# Fitting a nanobody to a Pinctada nacre protein

A tyrosine, flanked on each side by a glycine and then an aspartate, marked the site addressed on the target, a nacre protein from the pearl oyster Pinctada. A nanobody against this site was varied in steps, each compared with the best design so far, called the parent sequence. All structures and effects on binding came from computation, not measurement.

Target sequence: MTSHAHIVSWLFVLVIIQLEAWPCDDKSTPYNDDGNGDMAFLDRHRLRCYSRGMARFQLDLRTGEIRYEYFCCELPKNTIQFSFYTAFTFDGYGDVAYLDKQTVNCGNKAVITGFNLQRNLDGTKVRYNVICREFINISYLQCYNDATSWQSDQNGDVQALAKHNVKCASGYFINKFSLQADYNWYQIRYQYRCCKP

Starting nanobody: QVQLQESGGGLVQAGGSLRLSCAASGISISIARMAWYRQTPGKQRERIAIIGRDGGTLYVDSVKGRFTISRDDAKNTMYLQMNSLIPEDTAVYYCNLLQFTEDDILSFWGRGTQVTVSS

Predicted structure:
């Protein structure tokens, strides 16, 4: 971007809409092997916003490779970090639809600031490592639920995730997400929750 | 060094059957997830059948009910039984082996075997 957003935009930050997602960093994981569609290859990708909150993520593709792209936006209030692992669940022999057995959920007072998929040693199960930041002096978060559109699971190919842009409205941060699979129609989508303090 | 050798391809009339074999050397398949892929000219390889270390299997919809993947760990060989073949099954069929290690997932491929289904 060669010019300031509020200078070249017909929507000025100071005049029409004050975009609360400003400033944000565009971040990505390095491109890595797409595993010829095996979902276990997601375990090479660590998303980290550190002191910022995650407002968007989406898998990105290039020939034979995958990465995550994600937004890390400044948190408007003080937070304290915590982390946890989800329970291991069956990995579907690498079928991406089986991520539907996992839920990333930072709870009632926190937002997601990082995550990565992990596999067990013998490659039969997966879980998420989840990093959250909890707002210190907040009684509640204001939240809404959203979902990406249903799209083909591409015969369980991990590349199918690239059709799904998990993105919160300006000023909101991702609090929770889960893949949803429809095994009868071979479709997937993300369901997710966006929150602001 | 790990090598995978496919065999059993050939020409068959529609409605017929073939059995493909993938013999592995340099690694025991007992520790691996294995799969069959196929590729037609001008298209990307597609994964059509997977077999896990526990013997569990998954298939894409287009081959479900017609193809059966299996493994014989004692012979270090994976198989694909292909029944009720149709011309759309014509492709080069590739064996794939994934070895899971603590730090990595290693992927090995065979050279492929041609299957041609004539009407």
């Amino acid at each position: 971007m060669t010019s300031h957003a509020h200078i070249v935009s017909w929507l000025f930050v100071l005049v029409i809409i004050q975009l609360e997602a400003w400033p944000c960093d565009d971040k990505s994981t390095p491109y890595n092997d797409d595993g010829n569609g095996d979902m276990a290859f997601l375990d090479r990708h660590r998303l980290r916003c550190y002191s910022r909150g995650m407002a968007r993520f989406q898998l990105d593709l290039r020939t034979g490779e995958i990465r995550y792209e994600y937004f890390c936006c400044e948190l408007p209030k003080n937070t304290i970090q915590f982390s946890f692992y989800t329970a291991f669940t069956f990995d579907g022999y690498g079928d991406v639809a089986y991520l539907d057995k996992q839920t990333v959920n930072c709870g009632n007072k926190a937002v997601i600031t990082g995550f990565n998929l992990q596999r067990n040693l013998d490659g039969t199960k997966v879980r998420y490592n989840v990093i959250c930041r909890e707002f210190i002096n907040i009684s509640y978060l204001q939240c809404y639920n959203d979902a990406t559109s249903w799209q083909s699971d591409q015969n369980g190919d991990v590349q199918a995730l690239a059709k799904h842009n998990v993105k919160c409205a300006s000023g909101y941060f991702i609090n929770k997400f889960s893949l949803q699979a429809d095994y009868n129609w071979y479709q997937i989508r993300y369901q997710y929750r966006c929150c602001k303090p | 060094q790990v090598q995978l050798q496919e065999s059993g391809g050939g020409l068959v009339q529609a409605g017929g059957s073939l059995r493909l074999s993938c013999a592995a050397s340099g690694i025991s398949i007992s520790i691996a997830r294995m799969a069959w892929y196929r590729q037609t000219p001008g298209k990307q390889r597609e994964r059509i059948a997977i077999i896990g270390r526990d013997g569990g299997t998954l298939y894409v919809d287009s081959v479900k009910g017609r193809f059966t993947i299996s493994r014989d760990d004692a012979k270090n060989t994976m198989y694909l039984q292909m029944n009720s073949l149709i011309p759309e099954d014509t492709a080069v069929y590739y064996c794939n082996l994934l070895q899971f290690t603590e730090d990595d997932i290693l992927s090995f491929w065979g050279r492929g075997t041609q299957v041609t289904v004539s009407s």

Residues were numbered sequentially along each chain, not by an antibody scheme. In the starting model, the binder's CDR1 and CDR2 loops met that tyrosine, Tyr93, while CDR3 lay against the target's helical Ala40, Phe41 and Arg44 and the stretch from Arg119 to Gly123.

## Step 1. Ile50Val, Gly56Asn and Asp103Tyr

With Ile50Val, Gly56Asn and Asp103Tyr, the predicted result was essentially no change in binding. In CDR2, Val50 preserved the packing against target Tyr93, and Asn56 rested on the ring that glycine had only grazed. CDR3 position 103 stayed at the fringe of target Arg119. Elsewhere, binder Leu58 gained contact with target Tyr98, while binder Arg47 lost its hydrogen bond to the target's Gly156 backbone. The parent sequence was kept.

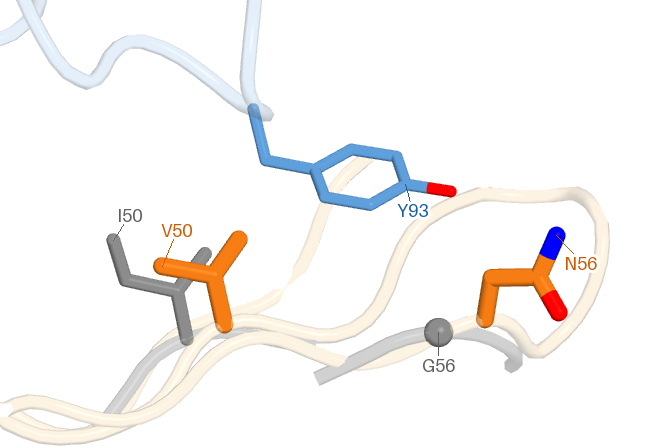
Ile50Val and Gly56Asn beside target Tyr93, with old side chains gray, new ones orange and target residues blue. Here and below, any dashes link polar atoms that lie close in one sampled model; the text counts only contacts that most of the models share.

## Step 2. Leu58Asn and Leu106Glu

Following Leu58Asn and Leu106Glu, the target was predicted to be bound far worse than by the parent sequence, and neither was kept. CDR2 Leu58 had lain against target Gly92 and Tyr93, whereas CDR3 Leu106 had no lasting contact. The variant could not be placed reliably. Lost nonpolar packing at 58 was a plausible cause, although Glu106 could also have disturbed its loop.

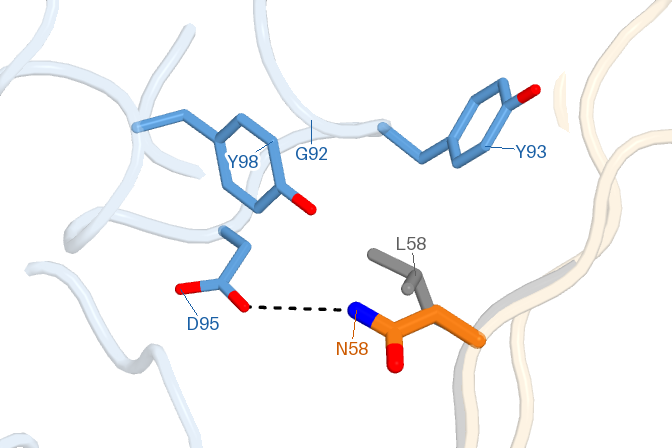
Leu58Asn with target Gly92, Tyr93, Asp95 and Tyr98.

## Step 3. Phe100Tyr and Thr101Ser

The computed outcome of Phe100Tyr and Thr101Ser was a large loss of engagement, and both were discarded. In CDR3, Phe100 had packed against target Arg119, Asp122 and Gly123. Thr101 had bonded to Arg119 through its backbone, which serine shares. Suspicion therefore fell on the tyrosine hydroxyl, but the pair gave no dependable structure and did not separate the two effects.

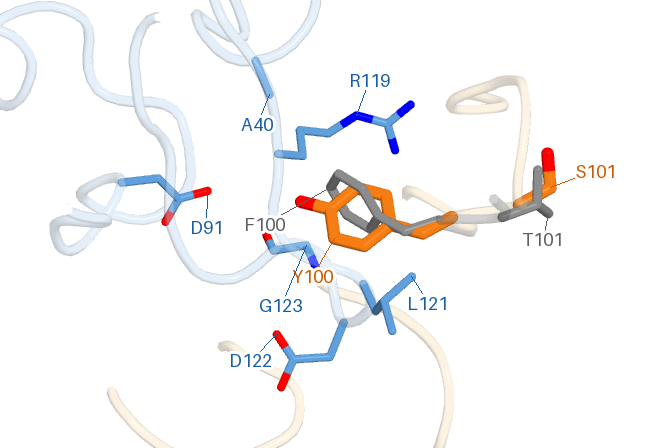
Phe100Tyr and Thr101Ser near target Arg119, Leu121, Asp122 and Gly123.

## Step 4. Leu58Asn and Ile105Leu

Binding was modelled for Leu58Asn with Ile105Leu, which hurt it severely, so the parent sequence stood. CDR3 Ile105 had nestled among target Ala40, Phe41 and Arg119, its backbone hydrogen-bonded to Arg44. Leucine branches farther from the backbone and may have fitted poorly, but the variant's position was uncertain, and Asn58 could equally have been responsible.

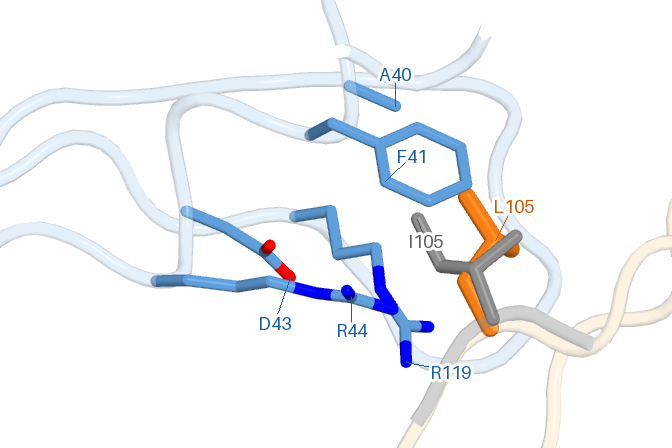
Ile105Leu overlaid on the earlier pose, with target Ala40, Phe41, Arg44 and Arg119.

## Step 5. Arg33Met, Leu58Phe and Ile105Leu

Predicted binding after Arg33Met, Leu58Phe and Ile105Leu was much weaker, and none was retained. CDR1 Arg33 had formed salt bridges with target Asp38 and Asp91, leaned on Tyr93 and hydrogen-bonded to the Gly123 backbone. Methionine could offer packing but no charge. With two packing residues also altered and no credible complex, its share of the loss remained unknown.

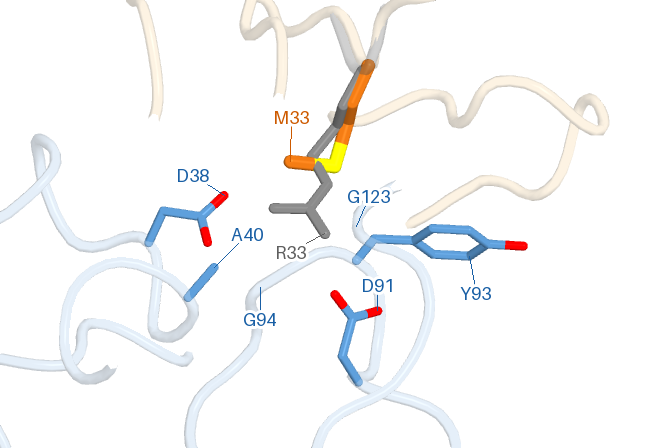
Arg33Met overlaid on the earlier pose, with target Asp38, Asp91, Tyr93 and Gly123.

## Step 6. Ile50Thr

When the binder took on Ile50Thr, the result was an improvement in predicted binding, and the variant became the parent sequence. The smaller, more polar CDR2 residue still packed against target Tyr93. Binder Arg53 gained a salt bridge to target Asp122, while binder Leu58 slipped off Tyr93. The benefit may have come from a resettling of CDR2, since threonine itself found no new partner.

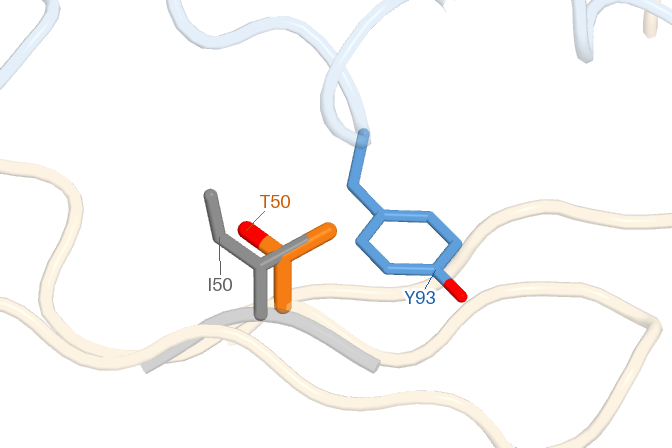
Ile50Thr beside target Tyr93.

## Step 7. Arg33Pro and Asp54Ile

Following Arg33Pro and Asp54Ile, the target was expected to be held far more weakly, and the pair was dropped. Proline removed the CDR1 charge that had paired with target Asp38 and Asp91, and isoleucine could not reproduce the hydrogen bond from CDR2 Asp54 to target Tyr93. Either loss might explain why no clear binding arrangement emerged.

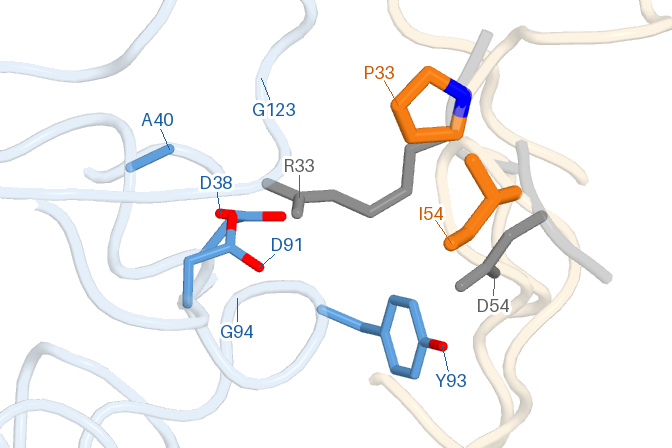
Arg33Pro and Asp54Ile overlaid on the earlier pose, with target Asp38, Asp91 and Tyr93.

## Step 8. Gly52Arg and Arg53Leu

The outcome of Gly52Arg and Arg53Leu was a steep loss in modelled engagement, leaving the parent sequence unchanged. In CDR2, Gly52 had just brushed target Tyr93, and Arg53 had paired with target Asp122. Arginine may have been too bulky at 52, and leucine could not keep the salt bridge, but the new contacts could not be established.

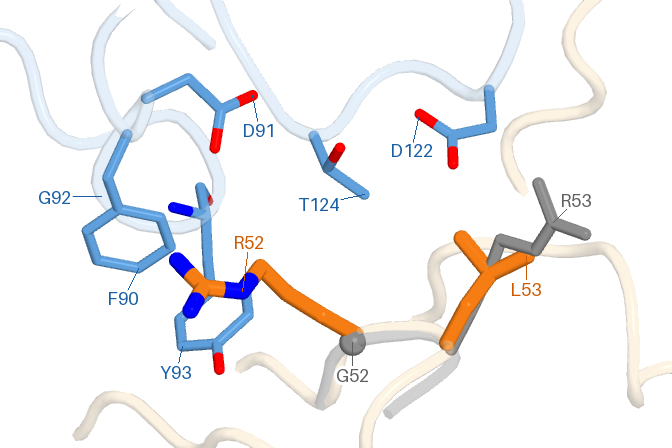
Gly52Arg and Arg53Leu overlaid on the earlier pose, with target Asp91, Tyr93 and Asp122.

## Step 9. Gly56His

Binding was computed for Gly56His, which hurt it greatly and was rejected. This CDR2 glycine had only skimmed target Tyr93, and the variant had no trustworthy placement, so contacts did not explain the loss. Asparagine had been tolerated among the substitutions of step 1, suggesting a difficulty with the histidine ring rather than a strict need for glycine.

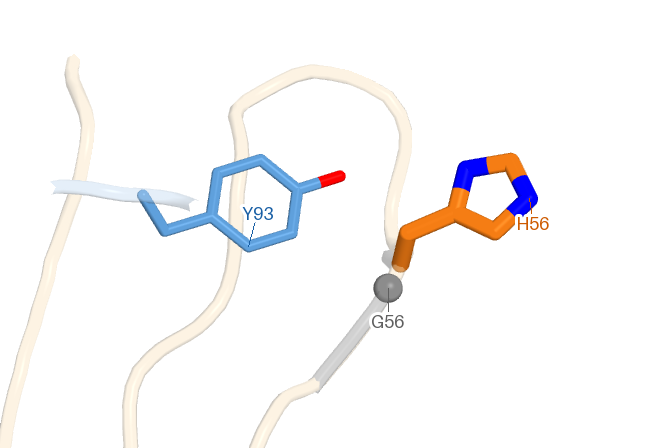
Gly56His beside target Tyr93.

## Step 10. Arg53Lys and Leu58Arg

Predicted binding after Arg53Lys and Leu58Arg was stronger, and both CDR2 substitutions entered the parent sequence. Leu58 had by then been resting on target Asp95 and Tyr98. Arg58 packed against Tyr93 and Tyr98, hydrogen-bonded to Tyr98 and formed a salt bridge with Asp95, its long stem and charged tip suiting this aromatic, acidic patch.

Lys53 traded the salt bridge with target Asp122 for a hydrogen bond to that residue's backbone, and binder Arg47 gained one to the target's Gly37 backbone. The richer contacts lay at 58, but neither substitution was tested alone.

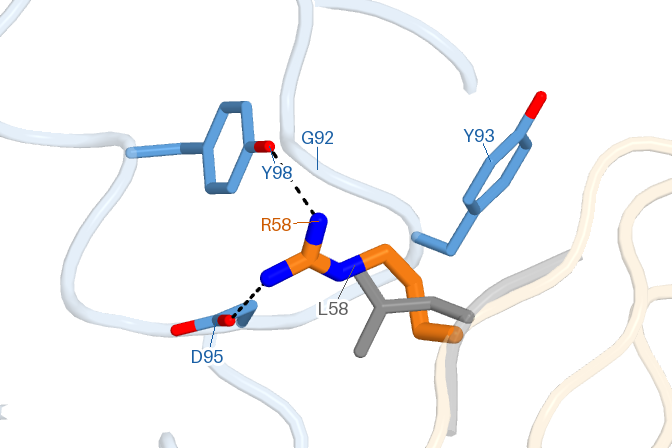
Leu58Arg with target Gly92, Tyr93, Asp95 and Tyr98.

## Step 11. Thr50Ile, Asp103Gly and Ile105Leu

With Thr50Ile, Asp103Gly and Ile105Leu, the expected result was a major loss of binding, and the set was discarded. It reversed the favorable change beside target Tyr93, put flexible glycine in CDR3 near target Arg119, and reshaped the side chain against target Ala40 and Phe41. No reliable complex emerged. Every variant carrying Leu105 had fared badly, though always alongside other substitutions.

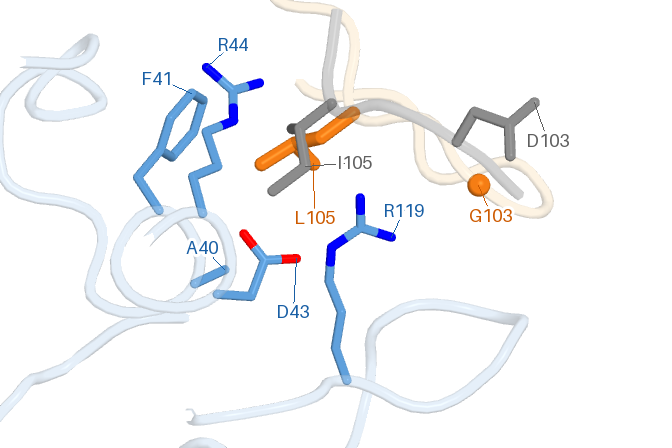
Ile105Leu and Asp103Gly with target Ala40, Phe41, Arg44 and Arg119.

## Step 12. Phe100Tyr

Following Phe100Tyr alone, the target was predicted to be bound far worse, so phenylalanine stayed. One added hydroxyl left the complex poorly defined, which could also account for step 3. The space beside target Arg119, Asp122 and Gly123 probably lacked either room or a hydrogen-bonding partner for it.

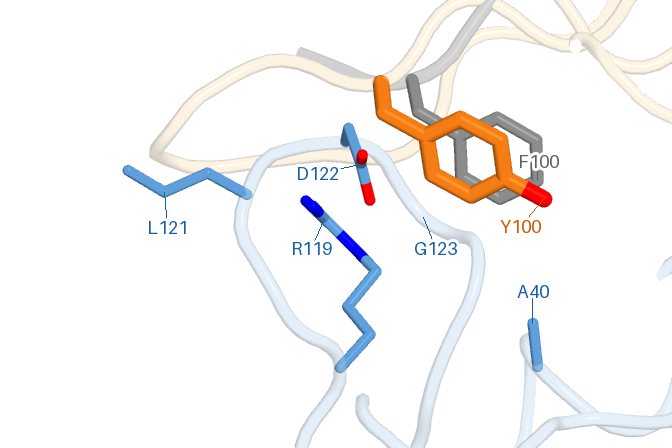
Phe100Tyr with target Ala40, Arg119, Leu121, Asp122 and Gly123.

## Step 13. Arg58Met, Leu98Asp and Asp104Gln

The modelled outcome of Arg58Met, Leu98Asp and Asp104Gln was a heavy loss of engagement, and none was carried forward. Met58 and Gln104 lacked the charges that had paired with target Asp95 and Arg44, respectively. CDR3 Leu98 had packed against target Asp38 and Phe41, where an aspartate would probably meet repulsion. The variant's arrangement was unresolved, and any of the three could have contributed.

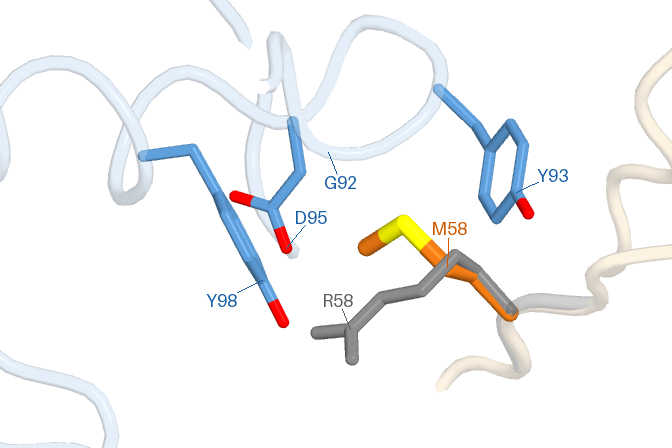
Arg58Met overlaid on the earlier pose, with target Tyr93, Asp95 and Tyr98.

## Step 14. Ile105Tyr

Binding was modelled for Ile105Tyr, which hurt it badly and was not adopted. Tyr105 hydrogen-bonded to target Asp33 and lay against Phe41 and Arg44, but gave up isoleucine's packing with Ala40 and Arg119 and its backbone bond to Arg44. Binder Phe100 gained contact with target Ala40, while binder Leu98 lost target Asp38. The larger ring apparently could not sit where isoleucine had, and its new bond did not compensate.

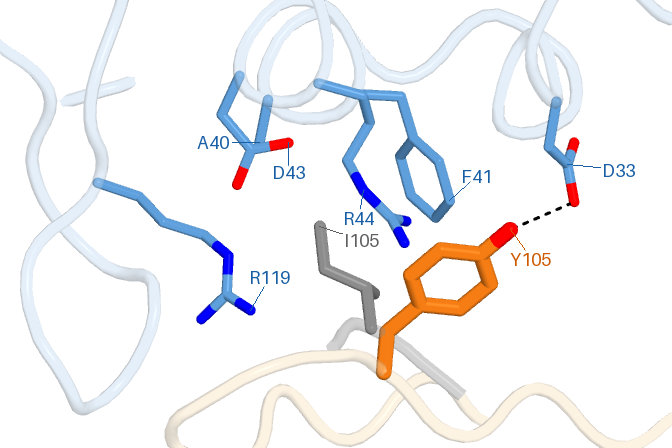
Ile105Tyr with target Asp33, Ala40, Phe41, Arg44 and Arg119.

## Step 15. Phe100Leu

Computed binding after Phe100Leu was far weaker, and the parent sequence was retained. Leucine preserved nonpolar character yet yielded no convincing complex. Taken with the tyrosine result, this suggested that the surface from target Arg119 to Gly123 favored a flat ring without a polar tip.

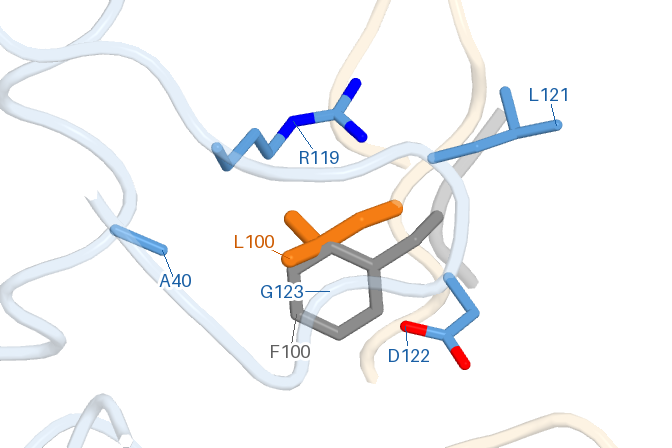
Phe100Leu overlaid on the earlier pose, with target Arg119, Asp122 and Gly123.

## Step 16. Ser28Thr, Lys53Ala and Asp103Gln

When the binder took on Ser28Thr, Lys53Ala and Asp103Gln, predicted binding improved, and all three joined the parent sequence. CDR1 position 28 had no persistent target contact before or after, Ala53 gave up the hydrogen bond to the target's Asp122 backbone, and Gln103 grazed target Arg119 as aspartate had. These contacts did not explain the gain, although they showed that the bond from position 53 was dispensable here.

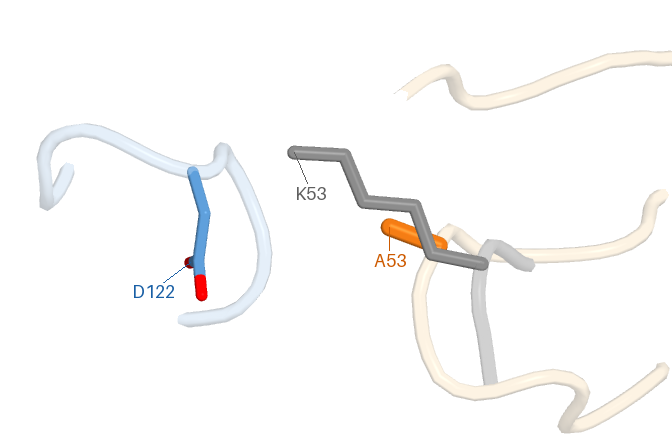
Lys53Ala beside target Asp122.

## Step 17. Leu98Pro, Phe100Tyr and Ile105Tyr

Following Leu98Pro, Phe100Tyr and Ile105Tyr, the target was expected to be bound much less well, and the variant was set aside. Both tyrosines had already been damaging individually. Proline also replaced the leucine lying against target Asp38 and Phe41 and may have distorted CDR3, though no dependable structure was available to show this.

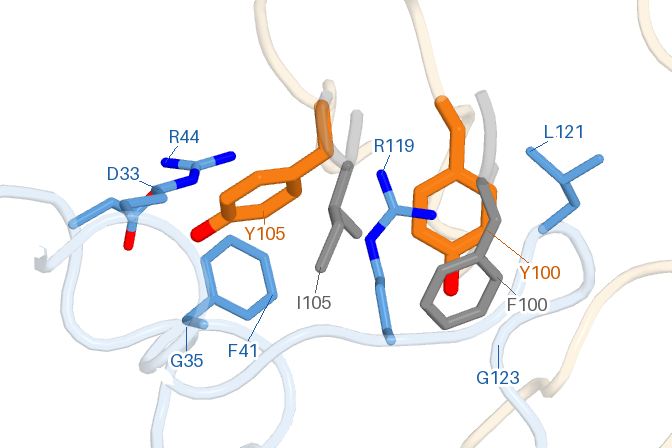
Phe100Tyr and Ile105Tyr overlaid on the earlier pose, with target Phe41, Arg44, Arg119 and Gly123.

## The resulting design and the target's preferences

The best design arose in step 16 and carried Ser28Thr, Ile50Thr, Arg53Ala, Leu58Arg and Asp103Gln relative to the start. It was predicted to bind far better than the starting nanobody, with a confidently modelled interface.

Final nanobody: QVQLQESGGGLVQAGGSLRLSCAASGITISIARMAWYRQTPGKQRERIATIGADGGTRYVDSVKGRFTISRDDAKNTMYLQMNSLIPEDTAVYYCNLLQFTEQDILSFWGRGTQVTVSS

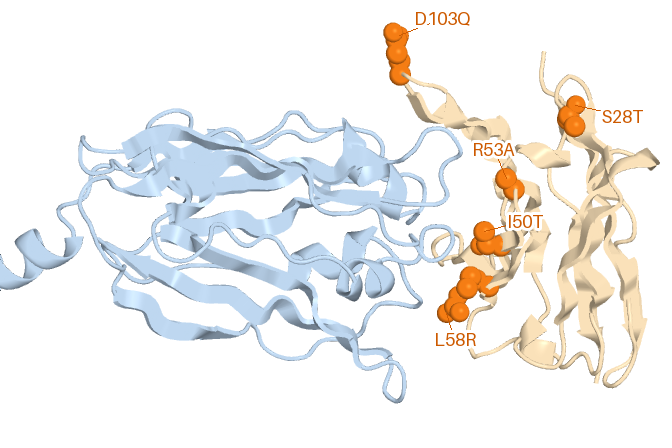
The whole final complex, with the target pale blue, the binder pale orange and side chains differing from the start as orange spheres.

The predictions favored positive binder residues facing the target's aspartates: Arg33 against Asp38 and Asp91, Arg47 against Asp38, and Arg58 against Asp95 and the neighboring tyrosines. Beside target Tyr93, they preferred threonine to isoleucine at binder position 50, with Asp54 supplying a hydrogen bond. Framework Tyr37, Val60, Asp61 and Trp109 also made contacts but, like Arg47, were never varied.

In CDR3, the predictions favored nonpolar side chains of particular shape, most clearly Phe100 and Ile105, accompanied by Leu98 and the salt bridge from Asp104 to target Arg44. Binder positions 28, 53 and 103 accepted change. On their own, tyrosine or leucine at 100, tyrosine at 105 and histidine at 56 were strongly disfavored. So were combinations that removed Arg33, replaced Leu98 or introduced Asn58 or Leu105, although the individual effects of those substitutions remained unknown.